Client: The target is beta-microseminoprotein from Neobatrachia, a group of frogs, and my binder is an 82-residue miniprotein.

Target, possibly one domain: MKVLLALGVVLALYLEQCSAYCSYGQLSLDSKRKPVCIHNGEVHKIDTDWPSGCEKCSCRKTGMQCCAEIETPSMYDKENCEAIFHEDTCSYTVTRKDNPSVKCEVLAMIG

Starting binder: SLRREREKQLFFRLLKRQIRENRERFRPIEKAGMLYQPGPDNALIIFYMNDGSIKIKKVSFPPLTEKQMSEVAEDLAKKAVQ

Backbone model:
């Protein structure tokens, strides 16, 4: 029952803010029983935002949200091609192992 | 189209099978669901994690074989547990 209510809230947030590249966490309590977000062992107060690598994270009364618009290659010729993540652009390139200047075809992506 | 919707349902069944058959590897995933998605080449998957968090992932793919879909489903489950 409570899980179904949480699903309804997450779906409503998705419909209005919509990003398929997001994760959502529950609030935690600090030592004074105040609601906070805990992310990678760090405490963040309600109504704050912070970067975490290629993600943008936020703490709100509705919970913690971290989003990154990264498409991860899933289906390509893994024998002759390699996928390399570039933190400066927060994106993948998929190129031939024997000639990195030649791009490979990618059939499926995961966000 | 009805064909694309059928393919998305097949993909979701293959995803659930991957999680079930590799339970130890994907133990952080409590369950998965498929959200409505108006786009023809996309499926939105919601993962309910054992720690109470929720992850929403998008999969973009052209028509694929069942074996290819199963491989993409495995990759999706891997990304969810990272």
């Amino acid at each position: 029952m409570k899980v179904l209510l949480a699903l309804g809230v997450v779906l409503a947030l998705y419909l209005e803010q919509c990003s398929a590249y997001c994760s959502y966490g529950q609030l935690s309590l600090d030592s004074k029983r105040k609601p906070v977000c805990i992310h990678n062992g760090e405490v963040h107060k309600i109504d704050t935002d912070w970067p975490s690598g290629c993600e943008k994270c936020s703490c709100r009364k509705t919970g913690m949200q971290c989003c990154a618009e990264i498409e991860t290659p899933s289906m390509y010729d893994k024998e002759n091609c390699e996928a390399i993540f570039h933190e400066d652009t927060c994106s993948y390139t998929v190129t031939r192992k024997d000639n990195p200047s030649v791009k490979c075809e990618v059939l499926a992506m995961i966000g | 189209s009805l064909r694309r919707e059928r393919e998305k349902q097949l993909f979701f069944r293959l995803l659930k099978r991957q999680i079930r058959e590799n339970r130890e590897r994907f133990r952080p995933i409590e369950k998965a669901g498929m959200l409505y998605q108006p786009g023809p080449d996309n499926a939105l998957i919601i993962f309910y994690m054992n720690d109470g968090s929720i992850k929403i992932k998008k999969v973009s793919f052209p028509p694929l074989t069942e074996k290819q879909m199963s491989e993409v489903a495995e990759d999706l489950a891997k990304k969810a547990v990272q």

Where is the site?

Consultant: The binder's third strand pairs with target backbone at C22, Y24, M109 and G111, while its second helix covers target T72, S74, M75 and I110. All structures here, and all verdicts on binding, are computed rather than measured.

Client: Round one makes I56V and K58A in the binder's third strand.

Consultant: I56 pairs with target C22 and rests on Y24; K58 makes a salt bridge to target E71 and a backbone hydrogen bond to G111. The result is a large predicted loss, with no reliable placement of the binder. Losing the charge pair may matter, but two side chains shrink together.

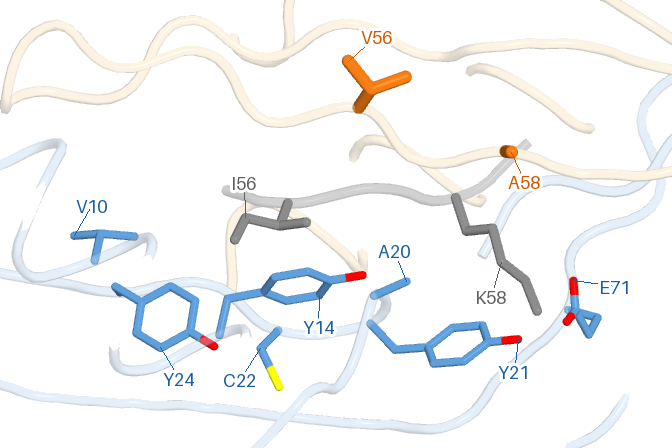
I56V and K58A overlaid on the earlier pose near target C22, Y24 and E71, with old side chains gray, new ones orange and target residues blue. Dashes in these pictures mark polar contacts in a single prediction; only those that persist from model to model count as bonds in the text.

Client: What about Q37V with D75E?

Consultant: Loop residue Q37 grazes target Y14, and helical D75 hydrogen-bonds to target S74 and pairs with K78. Predicted binding is sharply reduced, and the docking is uncertain. Glutamate keeps the charge, so its extra length, or the loop mutation, may be responsible.

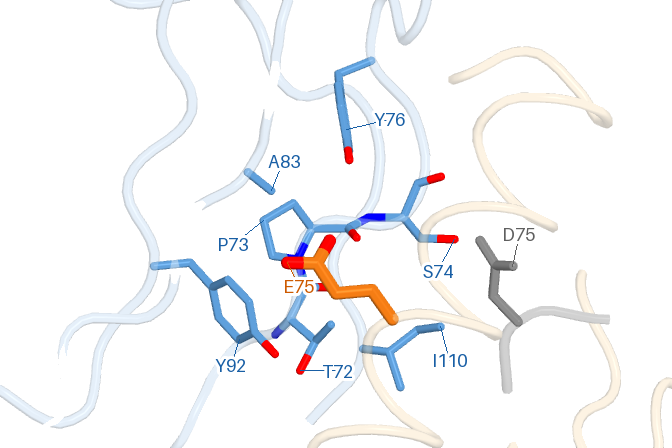
D75E overlaid on the earlier pose near target T72, S74 and I110.

Client: And I56V with L76A?

Consultant: I56 meets target C22 and Y24, while L76, in the second helix, leans on target I110. This is a predicted gain and becomes the running best. V56 keeps both contacts and adds target L13; A76 still reaches I110. Smaller hydrophobic groups may seat better here. Since valine is tolerated, K58A looks the likelier cause of round one's loss.

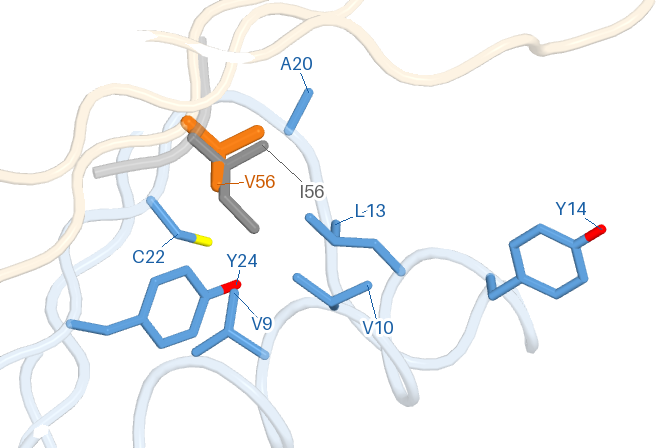
I56V beside target L13, C22 and Y24.

Client: With both carried forward, what do N50Q and K58I do?

Consultant: Loop residue N50 has no lasting contact. K58 now lies against target Y21, hydrogen-bonding to it and to the G111 backbone. By the model, this variant is far less likely to bind and has no dependable pose. Branched, nonpolar isoleucine may be a poor substitute for lysine's polar tip.

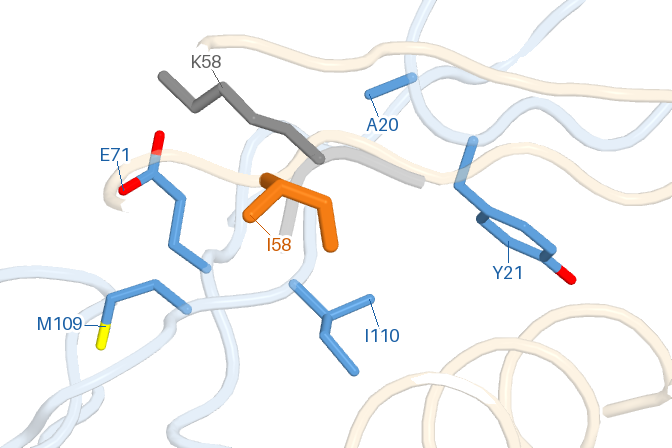
K58I beside target A20, Y21 and E71.

Client: How about D51T and V59F?

Consultant: Loop residue D51 brushes target Q26, and strand residue V59 skims target M109 and I110. A large predicted loss follows, without a trustworthy complex. An aromatic ring might crowd the paired strands.

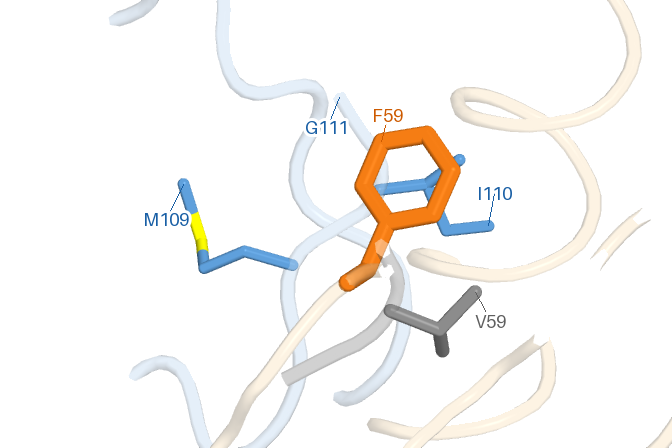
V59F overlaid on the earlier pose near target M109, I110 and G111.

Client: Round six combines E30H, V56L, K57Y and D75H.

Consultant: E30, in the first strand, forms a salt bridge with target K2. V56 meets target L13, C22 and Y24, K57 bonds to target G111's backbone, and D75 holds target S74 and K78. Predicted binding falls steeply, leaving no clear pose. Three charged side chains disappear at once, so blame cannot be assigned.

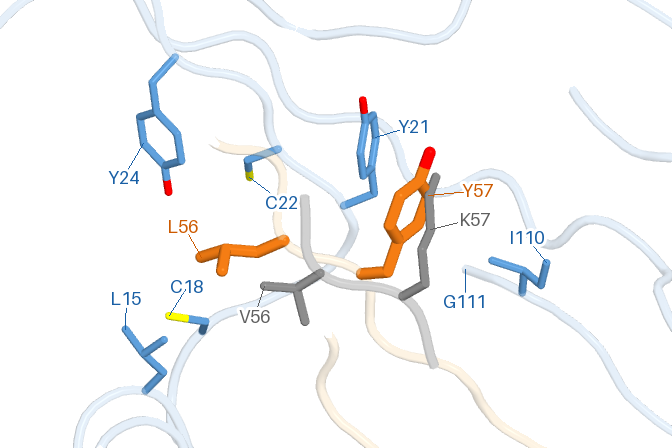
V56L and K57Y beside target Y21, C22, Y24 and G111.

Client: And E30W with D75N?

Consultant: The two acids pair with target K2 and K78, respectively. The model finds binding much less likely and cannot settle on a placement. Neutralizing them may cost attraction, or tryptophan may be too bulky.

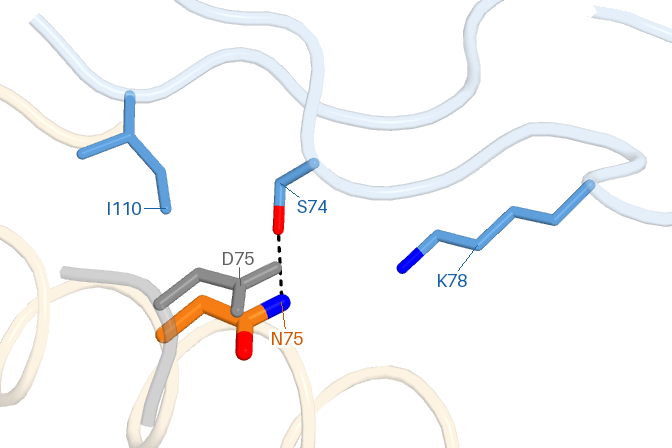
D75N beside target S74, K78 and I110.

Client: What happens with S53F and E71H?

Consultant: S53, in the third strand, lightly touches target Y24 and G25; the binder's helical E71 rests on target M75. The predicted loss is large. No convincing pose emerges, and the old contacts do not explain why.

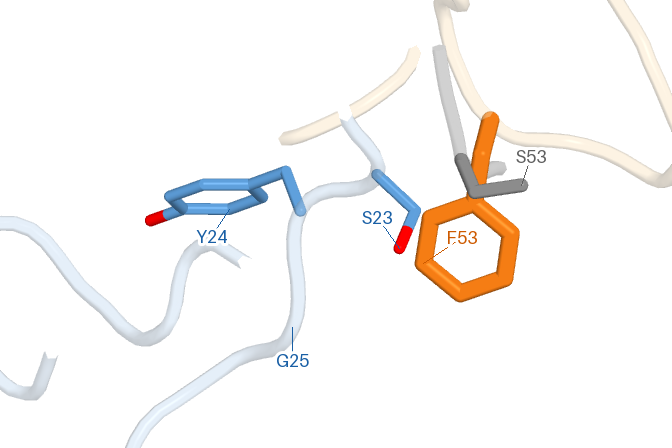
S53F beside target S23, Y24 and G25.

Client: Round nine makes E30R, Q68Y, E71L and D75S.

Consultant: Binder Q68 and E71 flank target M75, while E30 and D75 pair with target lysines. Predicted binding is greatly reduced. Y68 and L71 still meet target M75, and S75 bonds to target S74, but both salt bridges vanish. Binder L35 and I54 also lose contacts with the target helix at L5, V9 and L13. New contacts with target S19, A20 and I110 apparently fail to compensate.

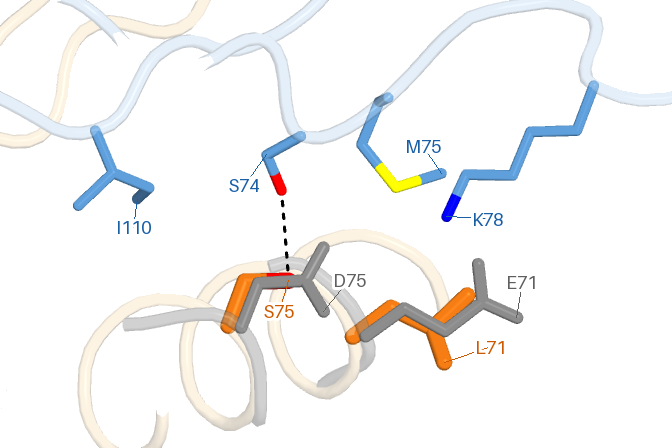
D75S and E71L beside target S74, M75 and K78.

Client: What about D51K and A76K?

Consultant: D51 just reaches target Q26, and A76 sits against target I110. The outcome is a large predicted loss with uncertain docking. A long, charged lysine probably suits that hydrophobic contact poorly, although the loop's charge reversal could contribute.

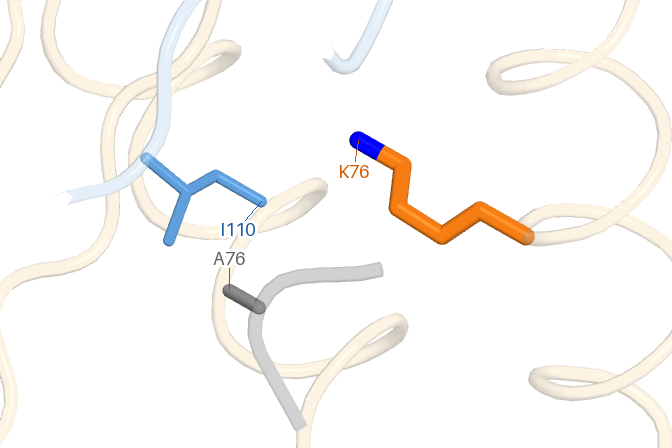
A76K overlaid on the earlier pose near target I110.

Client: And V59Y with D75M?

Consultant: V59 grazes target M109 and I110; D75 engages target S74 and K78. This pair is far less likely to bind, by the model, and its position is unresolved. Both aromatics tried at binder position 59 accompany losses, suggesting limited room, but methionine also removes a polar partner.

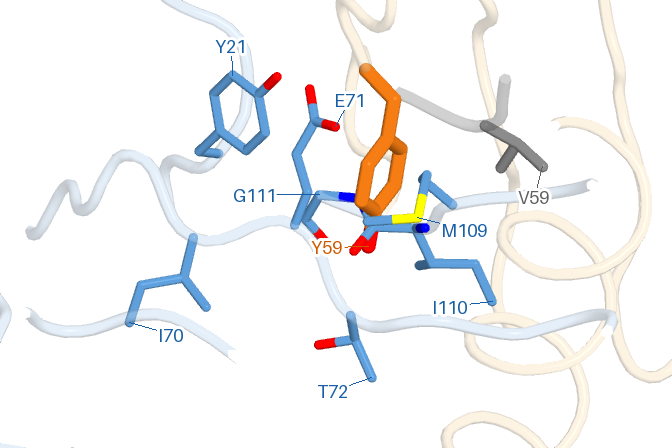
V59Y overlaid on the earlier pose near target Y21, M109 and I110.

Client: Round twelve brings L14K, A32V, P62K and K79R.

Consultant: L14, in the first helix, and A32, in the first strand, make no persistent contact. Loop residue P62 touches target L107, and helical K79 lies on target T72 and I110. This gives a large predicted gain, so all four join the running best.

K62 keeps the contact with target L107, adds a backbone hydrogen bond to it and forms a salt bridge with target E105. R79 retains lysine's partners, while K14 and V32 stay off the interface. Binder K55, K57 and V72 gain packing, although D75 loses its bridge to target K78. Proline lacks a backbone NH, so replacing it plausibly extends the strand pairing, but no mutation is tested alone.

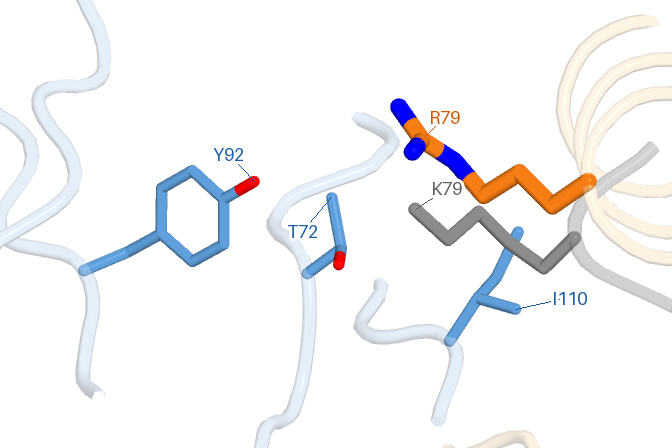
K79R beside target T72, Y92 and I110.

Client: From there, what do Q37E and K58A do?

Consultant: Q37 now has no stable partner. K58 bonds to target A20 and G111 through its backbone, rests on A20 and pairs with target E71. Predicted binding is reduced. E37 stays unengaged, and A58 keeps only the G111 bond, which points to the missing lysine as the likelier cause.

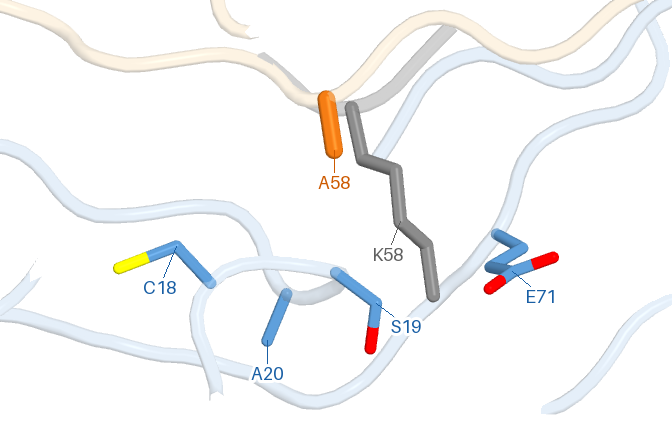
K58A beside target S19, A20 and E71.

Client: How about I54L, F61A, Q68K and D75M?

Consultant: In the third strand, I54 nestles among target L5, V9 and Y24, pairing with Y24's backbone, and F61 covers target A108. Q68 meets target M75, and D75 meets target S74 and I110. The model predicts a large loss. L54 only skims the target strand, and M75 on the binder touches target S74 without a hydrogen bond; A61 and K68 keep their partners. The loosened grip at position 54 and the missing polar bond are both plausible causes.

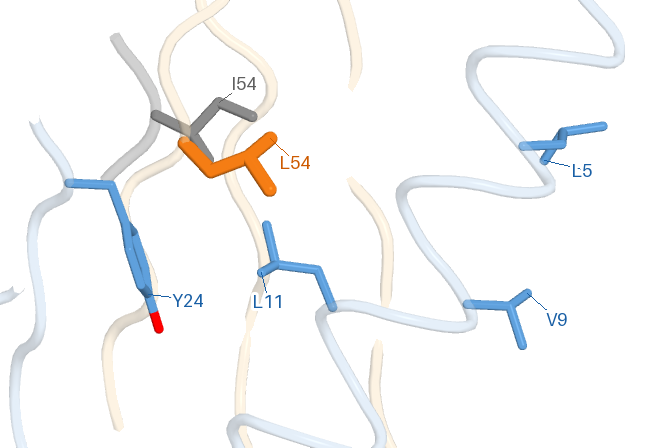
I54L beside target L5, V9 and Y24.

Client: And K58N with R79K?

Consultant: K58 engages target A20, E71 and G111, and R79 lies across target T72 and I110. Binding is less likely, by the model. N58 keeps the G111 bond and touches target Y21 but loses the salt bridge. K79 keeps its packing and adds a hydrogen bond to target T72, so short, neutral asparagine seems the more probable cause.

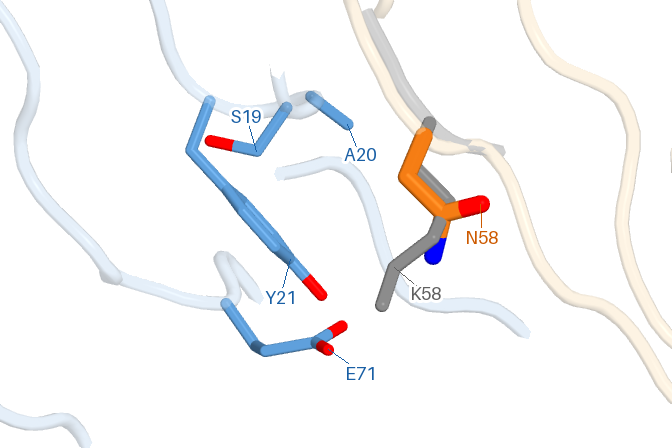
K58N beside target A20, Y21 and E71.

Client: What do L35E and A76V do?

Consultant: L35, in the first strand, touches target L13, and A76 touches target I110. Predicted binding is essentially unchanged, so the running best stays. V76 still meets I110, while E35 only brushes target L15. Binder L44, I46 and Y48 pick up contacts with target L15 or L11, perhaps offsetting the packing lost elsewhere.

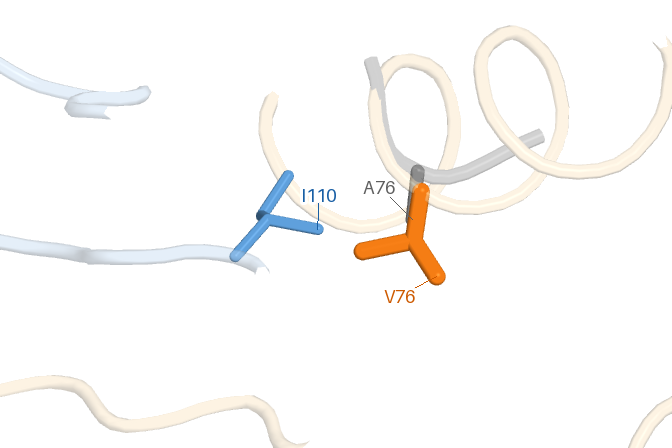
A76V beside target I110.

Client: Which design is best overall?

Consultant: Round twelve's, carrying L14K, A32V, I56V, P62K, L76A and K79R. Its predicted binding is far better than the starting design's, and its interface is modelled with confidence.

Final binder: SLRREREKQLFFRKLKRQIRENRERFRPIEKVGMLYQPGPDNALIIFYMNDGSIKVKKVSFKPLTEKQMSEVAEDAAKRAVQ

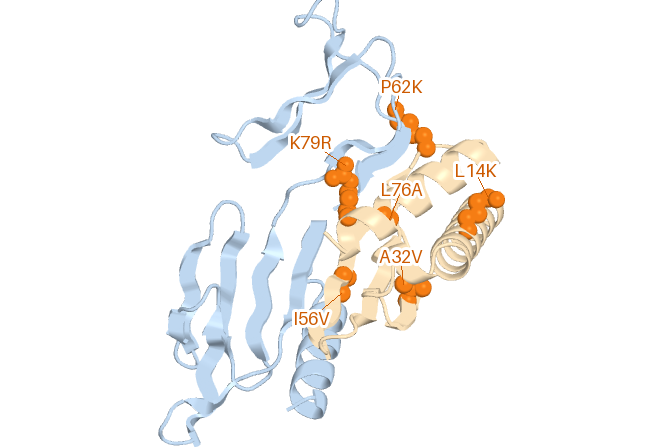
The whole final complex, with the target pale blue, the binder pale orange and side chains that differ from the start as orange spheres.

Client: So what does this target want from a binder?

Consultant: The predictions favor backbone pairing along binder positions 54 to 62. Along that stretch they favor isoleucine at 54 and compact valine at 56 against target Y24, lysine at 58 near target E71, and lysine at 62, offering a backbone NH toward target L107 and a charge to E105.

On the binder's helix, they favor V72 against target M75, A108 and I110, aspartate at 75 for target S74, a small hydrophobic residue at 76 against target I110, and a long basic side chain at 79 over target T72.

They argue against replacing binder K58 or D75, placing aromatics at 59, or putting lysine at 76. Every round changes several residues together, so each of these preferences remains an inference.